User: The target is a DUF7344 domain-containing protein from Haloferacales: MEQQTNSVTTSTALELLKNPCRKALLQQLILVEQQPVHLDHLIGLLPDGNSPEAQAQLKTELHHIHLPKLADADVIAYNQTDETISYRSTRKIEKLIDFIDTSL
The starting nanobody is: EVQLVESGGGLVQAGGSLRLSCAASGSIFDIFYMGWYRQAPGKQRVVVASIQSSGSISYSNSVKGRFTISRDNAKNTVYLQMNSLKPEDTAVYYCWLRVLGGRRYWGQGTQVTVSS

Co-folded model of the target and the binder:
């Protein structure tokens, strides 16, 4: 059986999690049961998405900044055509979220 | 194999309180989230509350302020204190847990019925 490579380094994981929007997005992806999930659904779950204007701005930032960073690190799969996201379960990311929320 | 057993459900008058508990047993590794979903008659299962191993908590808007989730990590047990119950809270309540890095497990459910 061929071993899979490690998905993310600690340095990369910390870089991803330092941004509150990326951390909040990952927390929602960890909790949603059914994936792939549509981007508009995730935006509705995020704390900054309370108005149509805020949701549009958040969607622009996710599309151009946060989703590419998460996808480049292989933490999510982002399908731009369908605007759907799948979280790739990453033990290191989840351990770091748990540590941040406990200690900081 | 992981097993989740809920208890504490029942019939209660509107405005009353119930406390649910759910104990996880078996070969349990690195529990990350524990929580509660509910399924009202004829409806889909929806989230009620979740609690991270760190103690970080999330509630659905419909129960915020009335329900309190807590967990005992030493006993792998999650609790749901339900106060100010409404007929709309009538549902089967399901305990669940998610381990670090992926797998989710469900309990069999416990009935909560709130009469007006």
């Amino acid at each position: 059986m061929e071993q899979q490579t490690n998905s993310v380094t600690t340095s990369t994981a910390l870089e991803l999690l330092k941004n509150p929007c990326r951390k909040a997005l990952l927390q929602q992806l960890i909790l949603v049961e059914q994936q792939p999930v549509h981007l508009d659904h995730l935006i509705g779950l995020l704390p900054d998405g309370n108005s149509p204007e805020a949701q549009a701005q958040l969607k622009t930032e996710l599309h151009h900044i946060h989703l590419p960073k998460l996808a480049d690190a292989d933490v999510i799969a982002y399908n731009q055509t369908d605007e759907t996201i799948s979280y790739r379960s990453t033990r290191k990311i989840e351990k770091l979220i748990d540590f941040i929320d406990t200690s900081l | 194999e992981v097993q989740l057993v809920e208890s504490g459900g029942g019939l209660v008058q509107a405005g009353g309180s119930l406390r649910l508990s759910c104990a996880a047993s078996g070969s349990i590794f690195d529990i990350f989230y524990m929580g509660w979903y509910r399924q009202a008659p004829g409806k889909q299962r929806v989230v009620v509350a979740s609690i991270q191993s760190s103690g970080s908590i999330s509630y659905s808007n419909s129960v915020k302020g009335r329900f309190t989730i807590s967990r005992d990590n030493a006993k792998n047990t999650v609790y749901l204190q339900m106060n100010s119950l409404k007929p709309e809270d009538t549902a089967v309540y399901y305990c669940w847990l998610r381990v670090l890095g992926g797998r989710r497990y469900w309990g069999q459910g416990t009935q909560v019925t709130v009469s007006s």
Where does it sit?

Advisor: On a mostly helical site, where the target's hydrophobic Ile30 and Leu31 lie near its charged Arg91, Glu94, Lys95, Asp98 and Asp101. All the structures and binding effects here are computed, not measured. Numbering runs sequentially along each chain, with no antibody scheme.

User: What does mutating glutamine 52 to tyrosine do in CDR2?

Advisor: The design ranks lower. The binder's Gln52 hydrogen-bonds to target Asp98 and Asp101, whereas the tyrosine version has no reliable pose. A rigid ring may fit poorly where a flexible amide reaches both carboxylates.

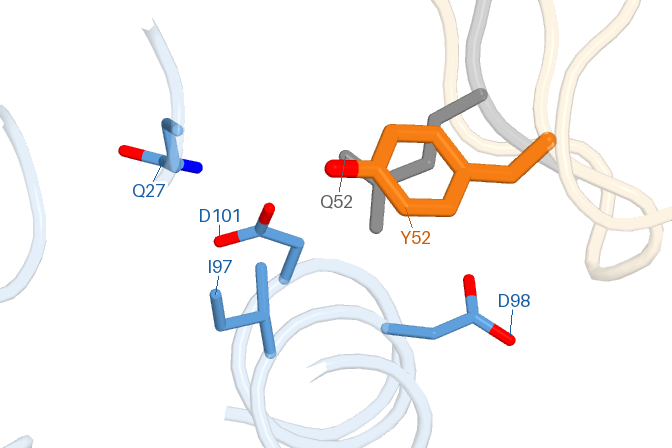
Glutamine 52 to tyrosine near target Asp98 and Asp101, with the old side chain gray, the new one orange and target residues blue. In every panel, a dashed line is a polar contact in that particular model; the text goes by what most predictions agree on, which may be fewer bonds.

User: And phenylalanine 32 to leucine, in CDR1?

Advisor: Predicted binding is weaker. The binder's Phe32 rests against target Ile30, Glu94 and Asp98. Leucine yields no dependable placement, which suggests that being hydrophobic is not enough here.

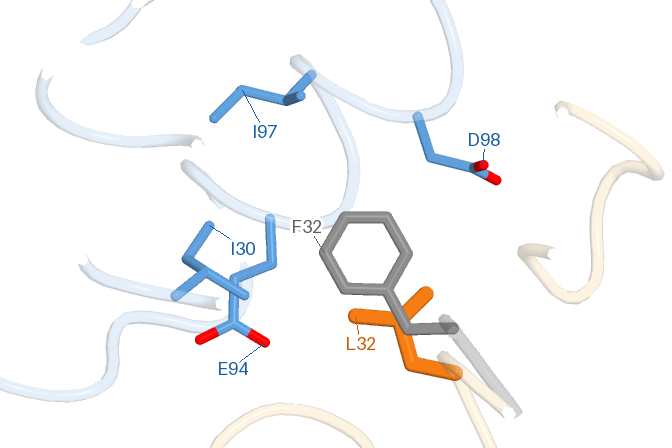
Phenylalanine 32 to leucine, with target Ile30, Glu94 and Asp98.

User: What about phenylalanine 32 to arginine?

Advisor: It is less likely to bind, by the model. Arginine could in principle pair with target Glu94 or Asp98, but no convincing complex emerges. The ring's broad packing surface probably matters more than charge.

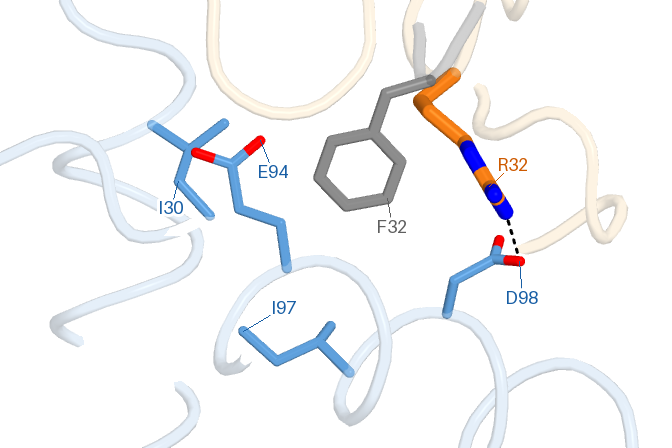
Phenylalanine 32 to arginine, beside target Ile30, Glu94 and Asp98.

User: In CDR3, how does arginine 104 to tyrosine fare?

Advisor: It is expected to be a weaker binder. The binder's Arg104 hydrogen-bonds to the backbone of target Ile30 and Leu31, and with tyrosine the pose is uncertain. Backbone carbonyls suit arginine's long reach and hydrogen-bond donors.

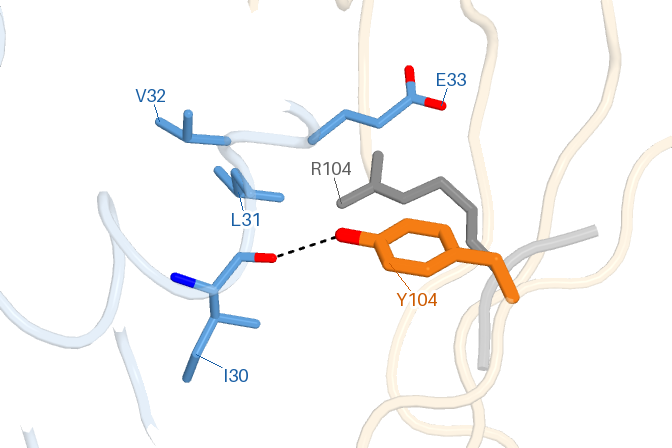
Arginine 104 to tyrosine, with target Ile30 and Leu31.

User: Suppose one step combines phenylalanine 32 to aspartate with serine 56 to asparagine, in CDR2?

Advisor: The pair ranks lower, with no trustworthy pose. Aspartate removes the ring and would bring negative charge near target Glu94 and Asp98, while the binder's Ser56 has no stable contact to lose. Position 32 is the likelier cause, though neither mutation is tested alone.

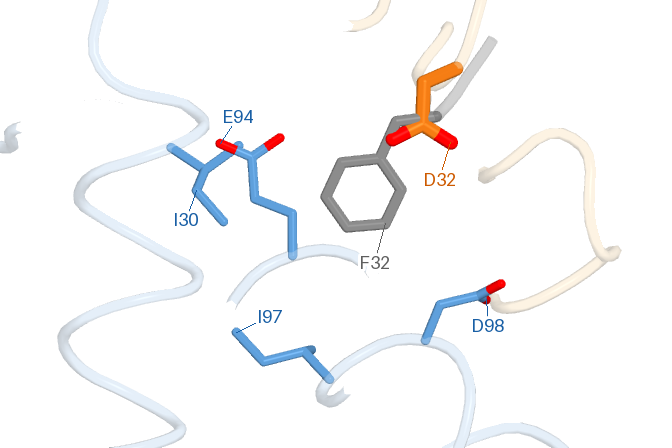
Phenylalanine 32 to aspartate, near target Glu94 and Asp98.

User: What happens with serine 54 to asparagine, in CDR2?

Advisor: Predicted binding weakens. The binder's Ser54 lies against target Asp101 and Thr102, and the asparagine version cannot be placed with confidence. Room may be limited there.

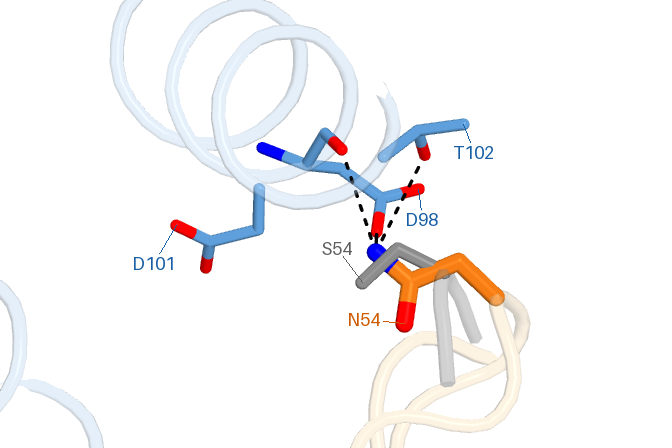
Serine 54 to asparagine, with target Asp101 and Thr102.

User: And the binder's glycine 101 to aspartate, in CDR3?

Advisor: This is less likely to bind, by the model. The glycine's backbone hydrogen-bonds to target Glu94, but the mutant has no settled pose. Aspartate might repel that glutamate or restrict the loop's shape.

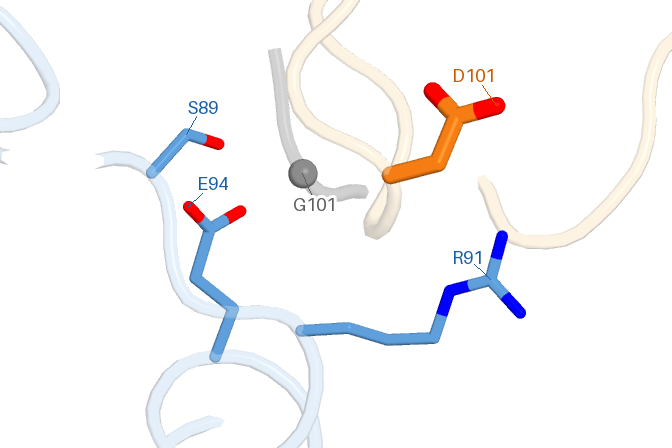
Glycine 101 to aspartate, near target Arg91 and Glu94.

User: What does tyrosine 33 to phenylalanine do in CDR1?

Advisor: It ranks about the same. Either ring packs against target Ile30 and Leu31, so the hydroxyl looks dispensable. Elsewhere, binder Phe32 trades target Ile30 for Ile97, and binder Arg45 gains a salt bridge to target Glu33. The starting sequence remains the working design.

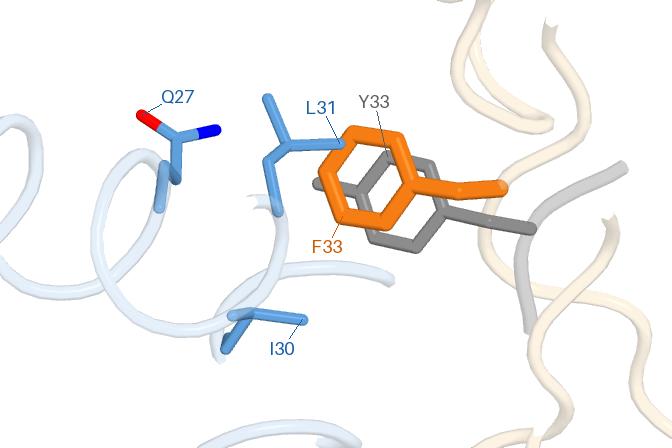
Tyrosine 33 to phenylalanine, with target Ile30 and Leu31.

User: How about serine 54 to glycine?

Advisor: Predicted binding is essentially unchanged, and the mutation is not kept. Where serine packs against target Asp101 and Thr102, glycine only grazes Asp98 and Thr102. The serine side chain apparently adds little.

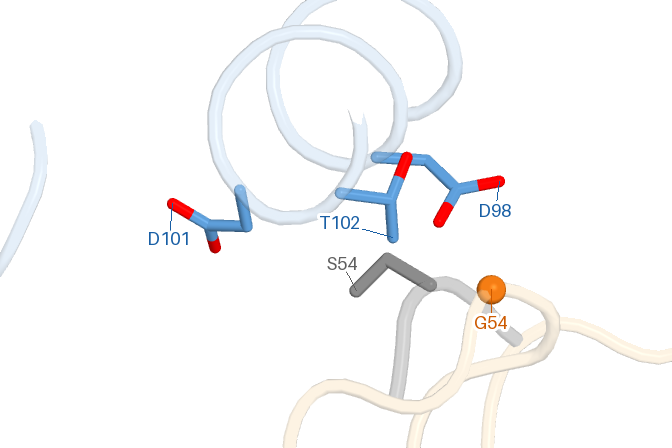
Serine 54 to glycine, beside target Asp98, Asp101 and Thr102.

User: What if aspartate 30 to serine accompanies tyrosine 33 to phenylalanine, both in CDR1?

Advisor: That design is expected to be a weaker binder, and its pose is unreliable. Serine cannot form the salt bridge that binder Asp30 makes with target Arg91. Since the mutation at 33 is neutral alone, losing this charge pair is the probable cause.

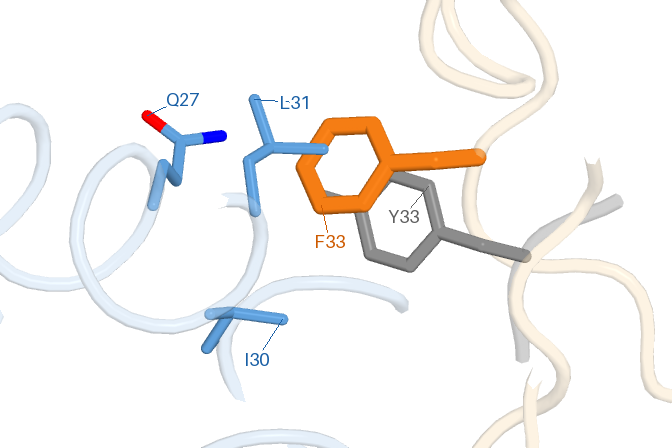
Tyrosine 33 to phenylalanine, near target Ile30 and Leu31.

User: And the binder's isoleucine 31 to valine, also in CDR1?

Advisor: It ranks higher and becomes the working design. Neither side chain touches the target consistently. Framework Arg45 gains a salt bridge to target Glu33, but that also appears in the neutral step at position 33, so the contacts leave this gain unexplained.

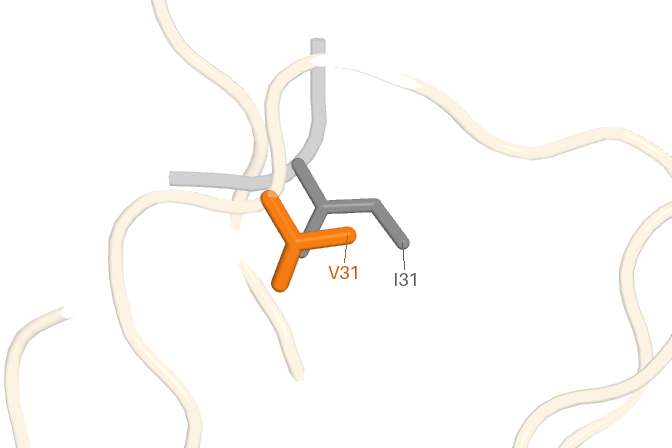
Isoleucine 31 to valine, with no target residue close enough to draw.

User: With valine in place, what does serine 54 to asparagine do?

Advisor: Predicted binding is weaker than the working design's. Asparagine hydrogen-bonds to the backbone and side chain of target Asp98, replacing serine's packing on Asp101 and Thr102, but binder Gln52 loses its bond to target Asp101. With glycine tolerated, the inference is that extra bulk disturbs this loop.

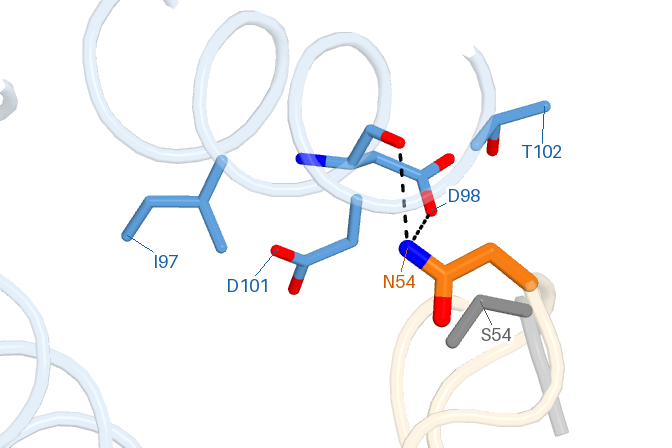
Serine 54 to asparagine, with target Asp98, Asp101 and Thr102.

User: What about leucine 100 to phenylalanine, in CDR3?

Advisor: It is more likely to bind, by the model, and is carried forward. Leucine packs against target Glu94 and Lys95, with a backbone hydrogen bond to Arg91. Phenylalanine lacks that bond but spreads across Arg91, Glu94, Lys95 and Asp98, whose carbon stems probably suit a flat ring. The binder's Asp30 also gains a salt bridge to target Lys95, and its Gln52 and Ser54 gain hydrogen bonds to target Asp98.

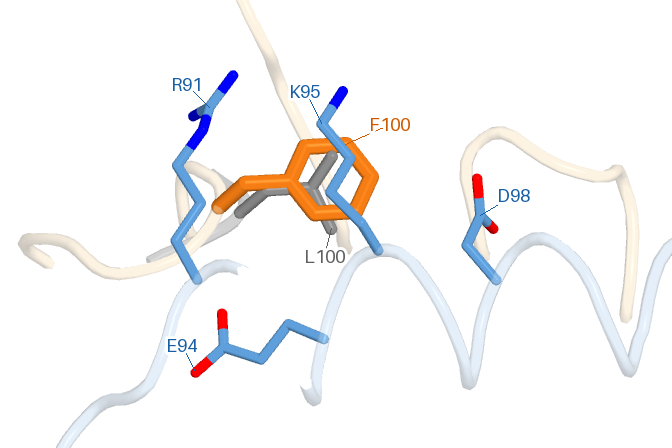
Leucine 100 to phenylalanine, with target Arg91, Glu94, Lys95 and Asp98.

User: And arginine 98 to tyrosine together with phenylalanine 100 to tyrosine, in CDR3?

Advisor: Predicted binding is far stronger, making this the working design. The binder's Arg98 packs on target Ile30, hydrogen-bonds to Ser89 and forms a salt bridge with Glu94. Its replacement packs against both Ile30 and Glu94 and hydrogen-bonds to the latter, plausibly suiting a spot that is part hydrophobic, part acidic. Binder Tyr100 keeps the ring's contacts and adds a hydrogen bond to target Asp98, while binder Arg104 loses backbone bonds to target Leu31 and Val32. This step alone cannot apportion the credit.

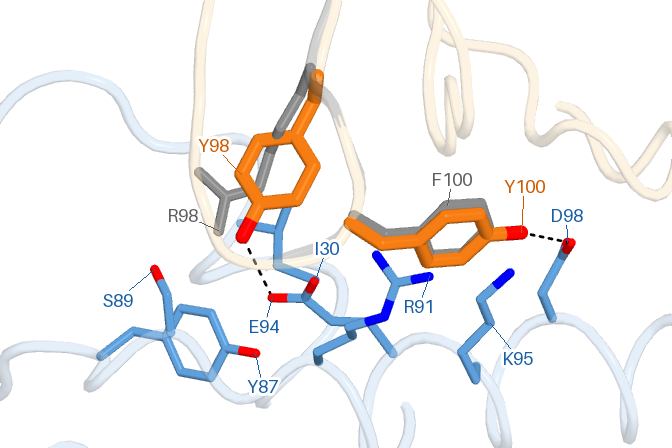
Arginine 98 to tyrosine and phenylalanine 100 to tyrosine, with target Ile30, Arg91, Glu94, Lys95 and Asp98.

User: How does serine 58 to phenylalanine, in CDR2, fare alongside arginine 104 to tryptophan?

Advisor: The design ranks far lower. Tryptophan only brushes target Ile30 and Leu31, giving up arginine's hydrogen bond to the Ile30 backbone. Binder position 58 makes no steady contact either way, yet nearby Ser54 loses a hydrogen bond to target Asp98, and Ser56 its packing on target Asp101. The earlier tyrosine at 104 casts suspicion on that position, but either mutation could contribute.

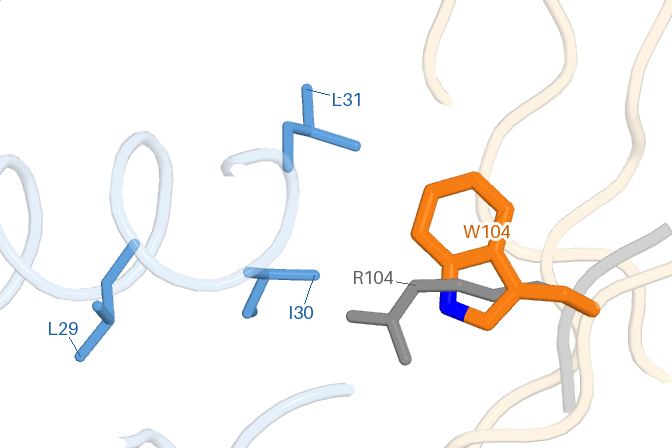
Arginine 104 to tryptophan, near target Ile30 and Leu31.

User: What does tyrosine 100 to phenylalanine do now?

Advisor: It ranks about level, so tyrosine stays. Phenylalanine covers the same target residues, losing the hydrogen bond to Asp98 and making a backbone one to Arg91. The hydroxyl seems optional, which points to binder Tyr98 as the main source of the earlier large gain.

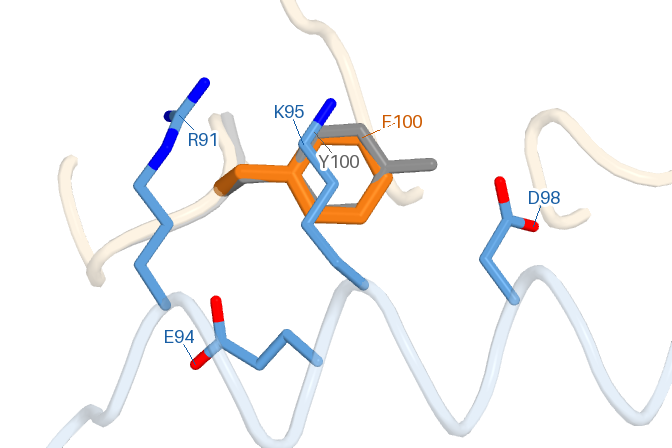
Tyrosine 100 to phenylalanine, with target Arg91, Glu94, Lys95 and Asp98.

User: Which design is best overall?

Advisor: The one carrying isoleucine 31 to valine, arginine 98 to tyrosine and leucine 100 to tyrosine. It is expected to be a far stronger binder than the start, with a confidently modelled interface: EVQLVESGGGLVQAGGSLRLSCAASGSIFDVFYMGWYRQAPGKQRVVVASIQSSGSISYSNSVKGRFTISRDNAKNTVYLQMNSLKPEDTAVYYCWLYVYGGRRYWGQGTQVTVSS

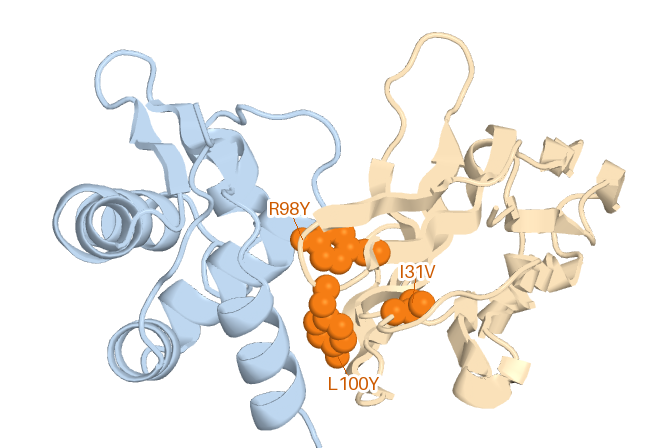
The final complex, target pale blue and binder pale orange, with side chains that differ from the start as orange spheres.

User: What does this target want from a binder?

Advisor: The predictions favor aromatic rings over the target's Ile30, Leu31 and the stretch from Arg91 to Asp98. On the binder, that means phenylalanine at 32, tyrosine at 98, and either ring at 33 and 100. Around them, they favor binder Asp30 pairing with target Arg91, binder Gln52 reaching target Asp98 and Asp101, and binder Arg104 bonding to the target's Ile30 backbone. Small residues suit binder positions 54 and 101, and valine is preferred at 31 for unclear reasons.

They disfavor replacing the ring at 32, putting aromatics at 52 or 104, enlarging 54, and placing aspartate near the target's Glu94.